Bacterial glycerate dehydrogenase, here perhaps only one domain of the enzyme, offers a binder a mixed surface. An exposed β-strand edge asks for backbone hydrogen bonds, greasy patches beside it ask for well-fitted nonpolar side chains, and charged groups are scattered around the rim. A small protein must satisfy the strand and cover the grease without burying a polar or charged group that has no partner. Everything below, structures and outcomes alike, is a computed forecast of how binding would change; none of it was measured.

Target, glycerate dehydrogenase: MVSFEELLASSDIISIHSPLNDKTKNLITMREMKLMKSSAVIVNLGSGGIVNERDLATAVDEGIIAGAAVVVFEKEPLPSDHPYLVMNYPERILLTPHVGWASIQARSRLAGMIVENIKSIL
Starting binder, a 69-residue minibinder: EIYIIMISIDKDGNVKFDRYEDEDSEEDSEEELLYYLSALQFAPRFMSPEMVEKIAKALIKKIKEKLNQ

Co-folded model of the target and the binder:
């Protein structure tokens, strides 16, 4: 069985789709990010806090990973001193608070319905 | 409930789609494909065009295989 650490080390993209709970809070921290390729990208579509926010900002700023896209946050609005808002290289992180999670899920459901309809015709 | 999708390109240029989960998932393969599509909405801005093209072609092939089931 391939371990979580082995998957992190080989991945070019990881994307989180988990809810926040005791198992998932701080699942991805500096420790995990240091296992990843320096060219790797993290996308958080699950819940704020699954990826440690301070560690993510530090890792991206220092080039430990190449970049991150974050749709979910522990707290909104972000305080002005939040690690994401005081980065040295803000272009390395995509913050999408205006992309509604429901909109992403709605497009995902629509695409799934389209696939099923195509199957029923074929 | 840990559910993470992963995309990797090996040294031969082959694209792999993996997932990491701590329990048997009730997500069907259709919903998983949409997770990969959602990730590709955001990640390419940090990647080379060559990597993006390889991943997109592999994902298209994966979707076509799903449609033939």
């Amino acid at each position: 069985m391939v371990s979580f650490e082995e998957l992190l080390a080989s991945s070019d993209i990881i994307s989180i789709h988990s809810p926040l709970n005791d198992k998932t809070k701080n699942l991805i921290t500096m420790r995990e990010m240091k296992l990843m390729k320096s060219s790797a990208v993290i996308v958080n579509l699950g819940s704020g806090g699954i990826v440690n926010e301070r560690d993510l900002a530090t890792a991206v700023d220092e080039g430990i990973i190449a970049g991150a896209a974050v749709v979910v946050f522990e707290k909104e609005p972000l305080p002005s001193d939040h690690p994401y808002l005081v980065m040295n290289y803000p272009e390395r992180i995509l913050l999408t608070p205006h992309v509604g999670w429901a909109s992403i899920q709605a497009r995902s459901r629509l695409a799934g319905m389209i696939v099923e309809n195509i199957k029923s015709i074929l | 409930e840990i559910y993470i999708i992963m995309i990797s390109i090996d040294k031969d240029g082959n694209v792999k789609f993996d997932r990491y989960e701590d329990e048997d998932s009730e997500e069907d393969s259709e919903e998983e494909l949409l997770y990969y599509l959602s990730a590709l909405q955001f990640a390419p801005r940090f990647m080379s065009p060559e990597m993006v093209e390889k991943i997109a072609k592999a994902l298209i092939k994966k979707i076509k295989e799903k449609l033939n089931q």

In the starting model, the binder's first strand ran along the target's Asp12–His17 strand, with Tyr3, Ile5 and Ile7 pairing through their backbones. Ile4 and Met6 reached the target's Phe4, as did Tyr20 on the second strand. From the first helix, Phe42 filled a pocket formed by the target's Val43, Leu45, Ala69, Val71, Leu94 and Thr96, while Phe46 lay nearby against Val41, Gly67 and Ala68. This was the first running best.

The first candidate carried M6I/Y20M/M47I and was predicted to be deleterious. Ile6 lost Met6's contact with the target's Phe4, Met20 kept Phe4 but lost Leu7, and Ile47 touched Ile13 only lightly. The likely cause is a looser nonpolar fit, though the three edits cannot be separated. The running best stayed as it was.

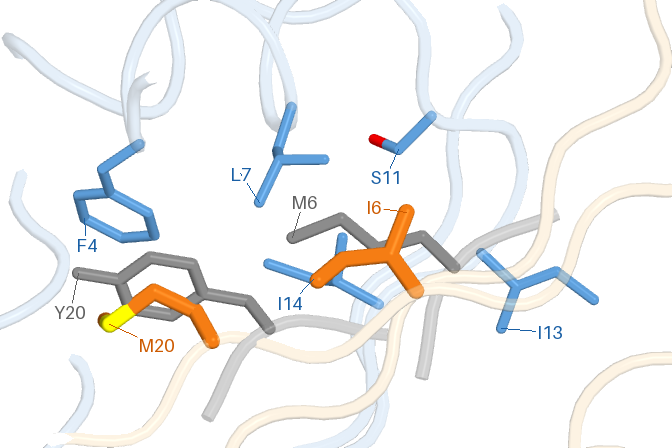
M6I and Y20M near the target's Phe4, Leu7 and Ile14, with the old side chains in gray, the new ones in orange and the target's residues in blue. Each close-up shows one of several predicted models, with close polar atoms joined by dashes; only those that persist from model to model count as bonds in the text.

Next came I5V/Y20M/F42L, predicted to be neutral, so it was not carried forward. Val5 kept the backbone pairing with the target's Ser15 but lost the side-chain packing there. Leu42 held on to Val43 and Leu45 and gave up the rest of the pocket. Tyr3 gained contacts with Ser18 and Thr24, which may have offset those losses.

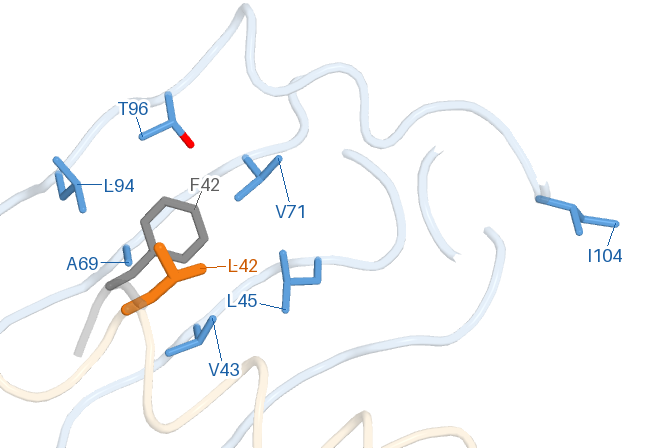
F42L in the pocket lined by the target's Val43, Leu45, Ala69 and Leu94.

The candidate with I4D/M6G was computed to be unfavorable. Asp4 gained a hydrogen bond to the target's Ser18 but no longer packed on Phe4, and Gly6, with no side chain, only grazed Leu7, Ser11 and Ile13. One new polar contact probably did not repay the nonpolar surface lost across the two positions. The running best was kept.

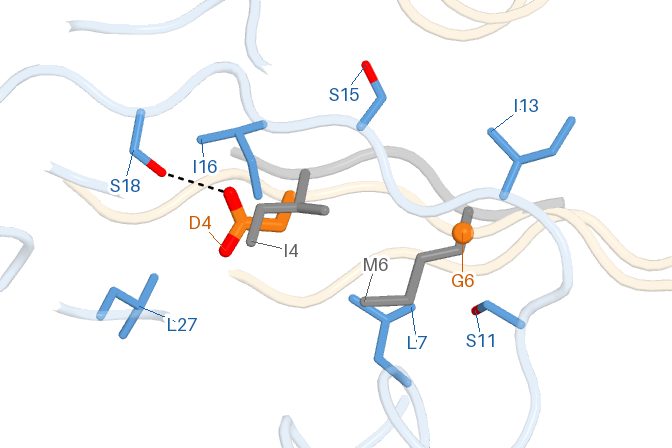
I4D and M6G along the first strand, near the target's Ser11, Ile13, Ile16 and Ser18.

With E1S/I4Q/A39T, the modelled interaction got much weaker, and the edits were dropped. In the running best, Glu1 packed on the target's Pro19, Ile4 on Phe4 and Ile16, and Ala39 lightly met Ile13, Ser15 and Val43. The model did not place the edited binder reliably, so there are no new contacts to compare. A polar glutamine facing phenylalanine and isoleucine is a plausible part of the problem.

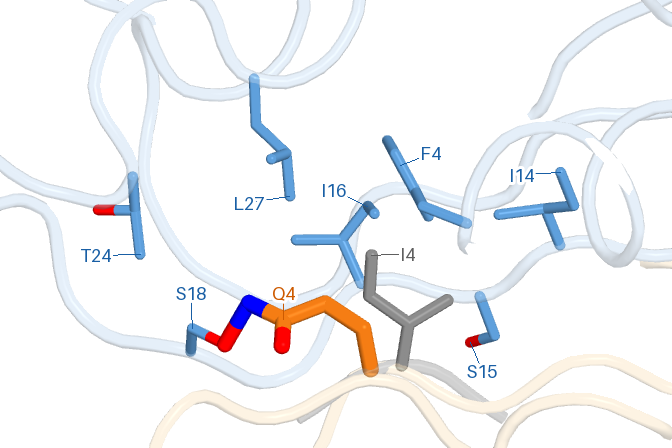
I4Q beside the target's Phe4, Ile16 and Ser18.

Y20S/A39F was predicted to destabilize the complex severely. Tyr20 had covered the target's Phe4 and Leu7, which a small, polar serine could hardly do. Ala39 sat where contacts with Ile13, Ser15 and Val43 were already close, and phenylalanine is far bulkier. Either change might have done the harm; with no trustworthy placement, the model cannot say which. The running best was unchanged.

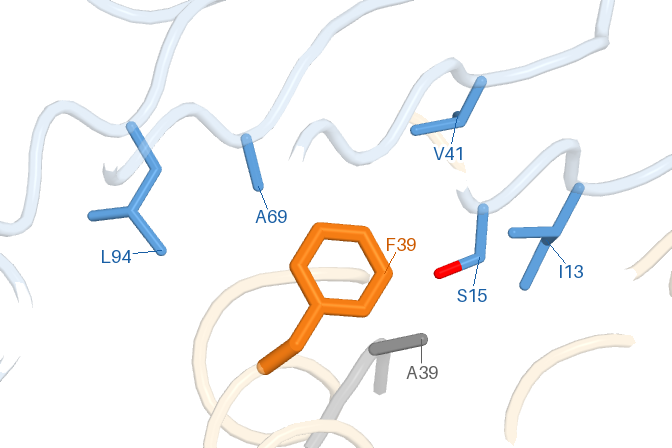
A39F near the target's Ile13, Ser15, Val41 and Leu94.

Y35A/I55M was predicted to be beneficial and became the new running best. Ala35 still packed on the target's His17 despite losing the tyrosine ring, and Met55 reached Asp12 and Ile13, where Ile55 had barely touched Ile13. Tyr3 also gained packing on His17 and a backbone pairing with Ser18. The longer, flexible methionine may have helped, but the two edits were never tested apart.

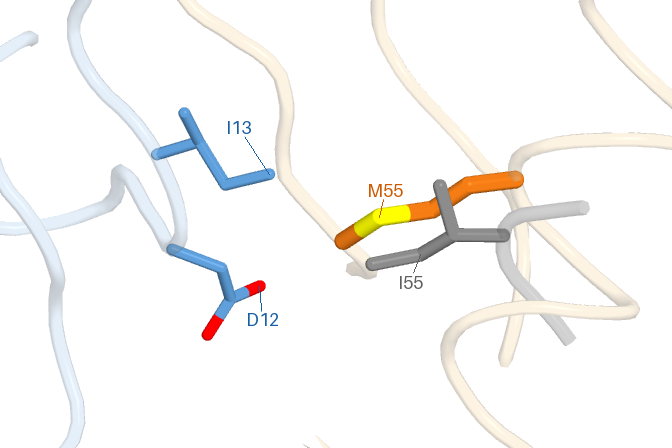
I55M beside the target's Asp12 and Ile13.

On that background, S38D/F42L was computed to be unfavorable. Asp38 formed a salt bridge with the target's Arg107, where Ser38 had only brushed Leu45. Meanwhile Leu42 lost Phe42's packing on Ala69 and Leu94, and Arg45 lost its side-chain hydrogen bond to the backbone of Glu91. The new charge pair apparently did not compensate. Neither edit was carried forward.

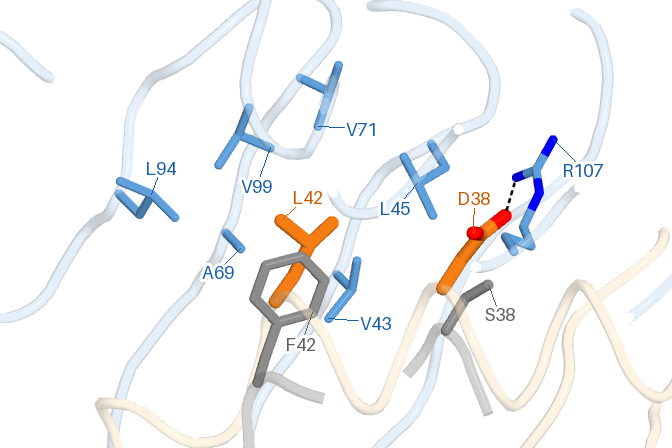
S38D and F42L near the target's Arg107, Leu45, Val43 and Leu94.

For E1S/I5V/A56R, the modelled interaction got weaker. Ser1 kept the same light contacts as Glu1, Val5 kept its backbone pairing with the target's Ser15 while losing side-chain packing, and residue 56 had no steady target contact before or after. The whole pose shifted, however, bringing the binder's Glu30 close to the target's Glu116. That like-charge approach may have contributed, but no single edit can be blamed. The running best stood.

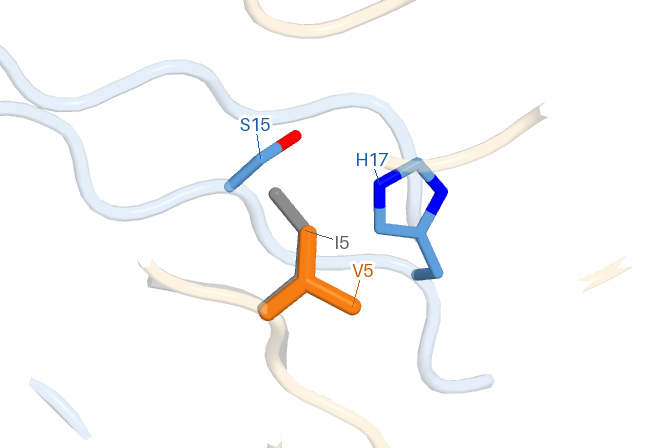
I5V at the strand edge, beside the target's Ser15 and His17.

M6G/L37R was predicted to be strongly deleterious. Gly6 gave up Met6's packing on the target's Phe4, Leu7, Ser11 and Ile14, leaving only faint contacts. Arg37 still packed on Ile114 and added Leu110, so contact was not lost there, but a charge now sat against nonpolar side chains. Both changes plausibly cost binding, in unknown shares, and both were discarded.

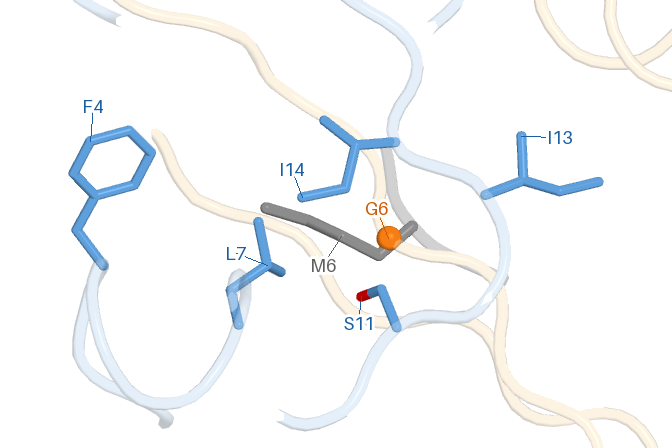
M6G near the target's Phe4, Leu7, Ser11 and Ile14.

The candidate with I5V/I9M/E21M was predicted to stabilize the complex, and all three edits entered the running best. Val5 again kept the backbone pairing with the target's Ser15 without the side-chain packing, Met9 kept its backbone hydrogen bond to Asp12, and residue 21 had no steady target contact either way. Arg45 gained packing on Leu94, while Met55 lost Ile13. These small exchanges do not clearly explain the gain.

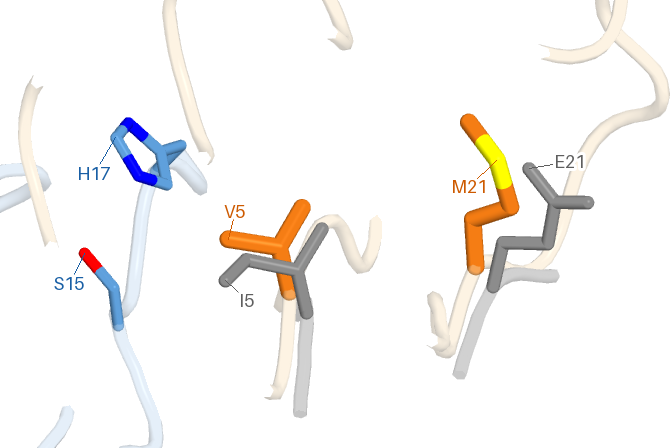
I5V and E21M, with the target's Ser15 and His17.

R19K/L37R/F42L, made on the new background, was computed to be highly unfavorable. Lys19 touched the target's Leu7 as lightly as Arg19 had. Arg37 gained hydrogen bonds to Ser108 and Asn117 and packed on Ile114 and Ile118, yet Leu42 lost Ala69 and Leu94. The poorer filling of the pocket by leucine is one likely cost, though hardly a proven account of so large a drop. The running best stayed.

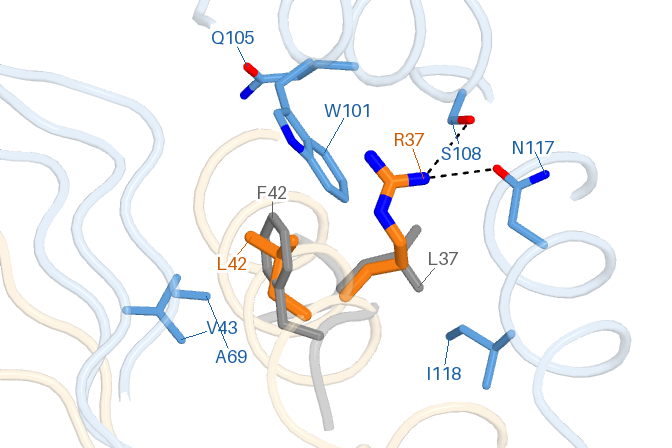
L37R and F42L, near the target's Ser108, Asn117, Val43 and Ala69.

S38D/A56R was predicted to be deleterious. Asp38 again made its salt bridge with the target's Arg107, and Arg56 again found no steady partner. Elsewhere, Tyr3 lost its backbone pairing with Ser18, and Met6 lost Phe4 and Ile14. The salt bridge seems to have come with a poorer fit along the strand. Neither edit was kept.

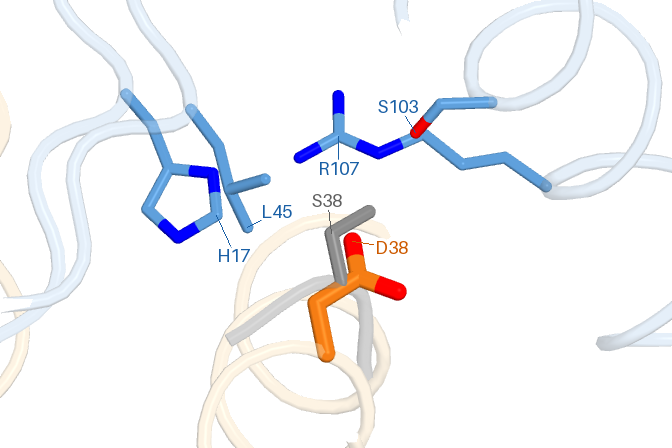
S38D near the target's His17, Leu45 and Arg107.

I4Q/Y20M was predicted to destabilize the complex greatly. Ile4 had packed on the target's Phe4 and Ile16, and Tyr20 on Phe4 and Leu7, so both edits altered the cover over the same phenylalanine. Glutamine's polarity suits that surface poorly, but the modelled placement was too uncertain to show what replaced the old contacts. The running best was retained.

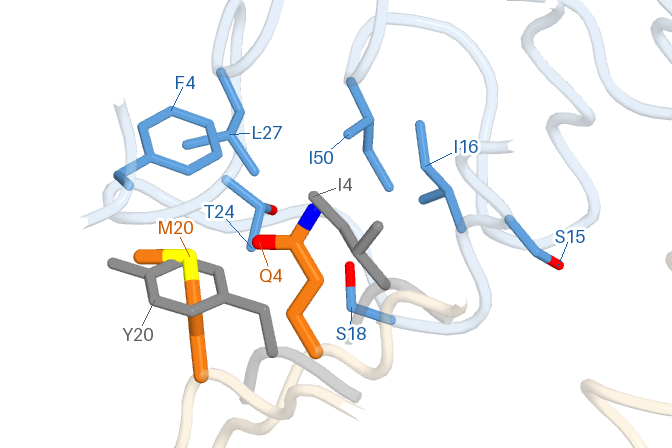
I4Q and Y20M around the target's Phe4, Ile16 and Ser18.

With F46Y/M51E/L67R, the modelled interaction got far weaker. Phe46 had lain against the target's Val41, Gly67 and Ala68, Met51 against Asp12, and Leu67 lightly against Val115. Glutamate at position 51 would put a negative charge near Asp12, a reasonable suspect, but no reliable pose came out to test it. All three edits were set aside.

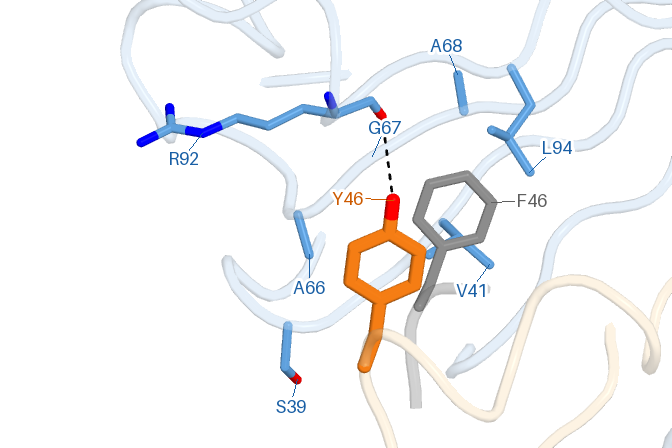
F46Y beside the target's Val41, Gly67 and Ala68.

M6G/F42L/A56R was computed to be severely unfavorable. Two nonpolar anchors shrank at once: Met6, on the target's Phe4, Leu7, Ser11 and Ile14, and Phe42, on Val43, Ala69 and Leu94. Lost nonpolar cover is the simplest inference, although the new interface could not be modelled with confidence. The running best did not change.

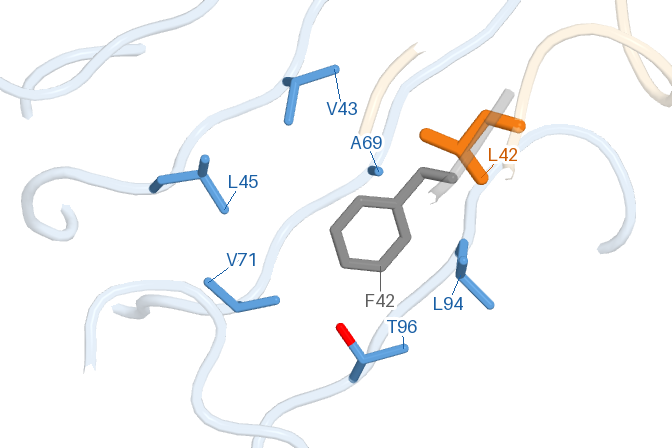
F42L in the pocket formed by the target's Val43, Ala69, Val71 and Leu94.

D18M/L37D/K64R was predicted to be very deleterious and was not carried forward. Asp18 had packed on the target's Leu7, Leu37 had skimmed Ile114, and Lys64 had skimmed Val115 and Lys119. Aspartate at position 37 would set a charge beside a nonpolar residue, which may have hurt, but the lack of a dependable pose leaves the three edits entangled.

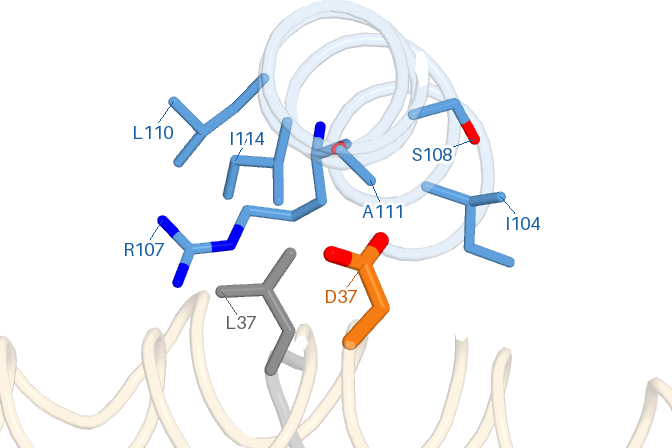
L37D near the target's Leu110, Ala111 and Ile114.

The overall best was therefore the candidate carrying Y35A/I55M and I5V/I9M/E21M together, predicted to bind better than the starting design.

Final binder: EIYIVMISMDKDGNVKFDRYMDEDSEEDSEEELLAYLSALQFAPRFMSPEMVEKMAKALIKKIKEKLNQ

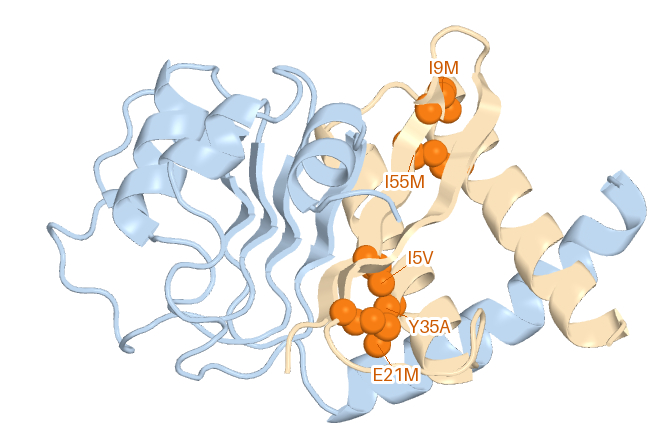
The whole final complex, with the target in pale blue, the binder in pale orange and the side chains that differ from the start as orange spheres.

The predictions favor a binder that pairs its first strand with the target's Asp12–Ser18 stretch and covers the grease on either side. Position 4 wants a nonpolar side chain: every candidate with aspartate or glutamine there did worse. Position 6 wants methionine's length, since glycine always accompanied a loss, as did isoleucine in its one test. Valine is acceptable at position 5, where the backbone pairing persisted, though its outcomes varied with its companions. Tyrosine at 20 and phenylalanine at 42 are the safer choices; methionine and leucine, respectively, were at best neutral, and only when tried together. Alanine at 35 and methionine at 55 are favored as a pair.

What to avoid is charge at position 37, where arginine and aspartate both came with large losses, even when arginine found hydrogen bonds. Aspartate at 38 gained a salt bridge with Arg107 twice without a predicted benefit, and arginine at 56 never found a steady partner. Since all these edits were tested in company, each lesson is a leaning, not a rule: keep the strand paired and the nonpolar anchors full before reaching for new polar contacts.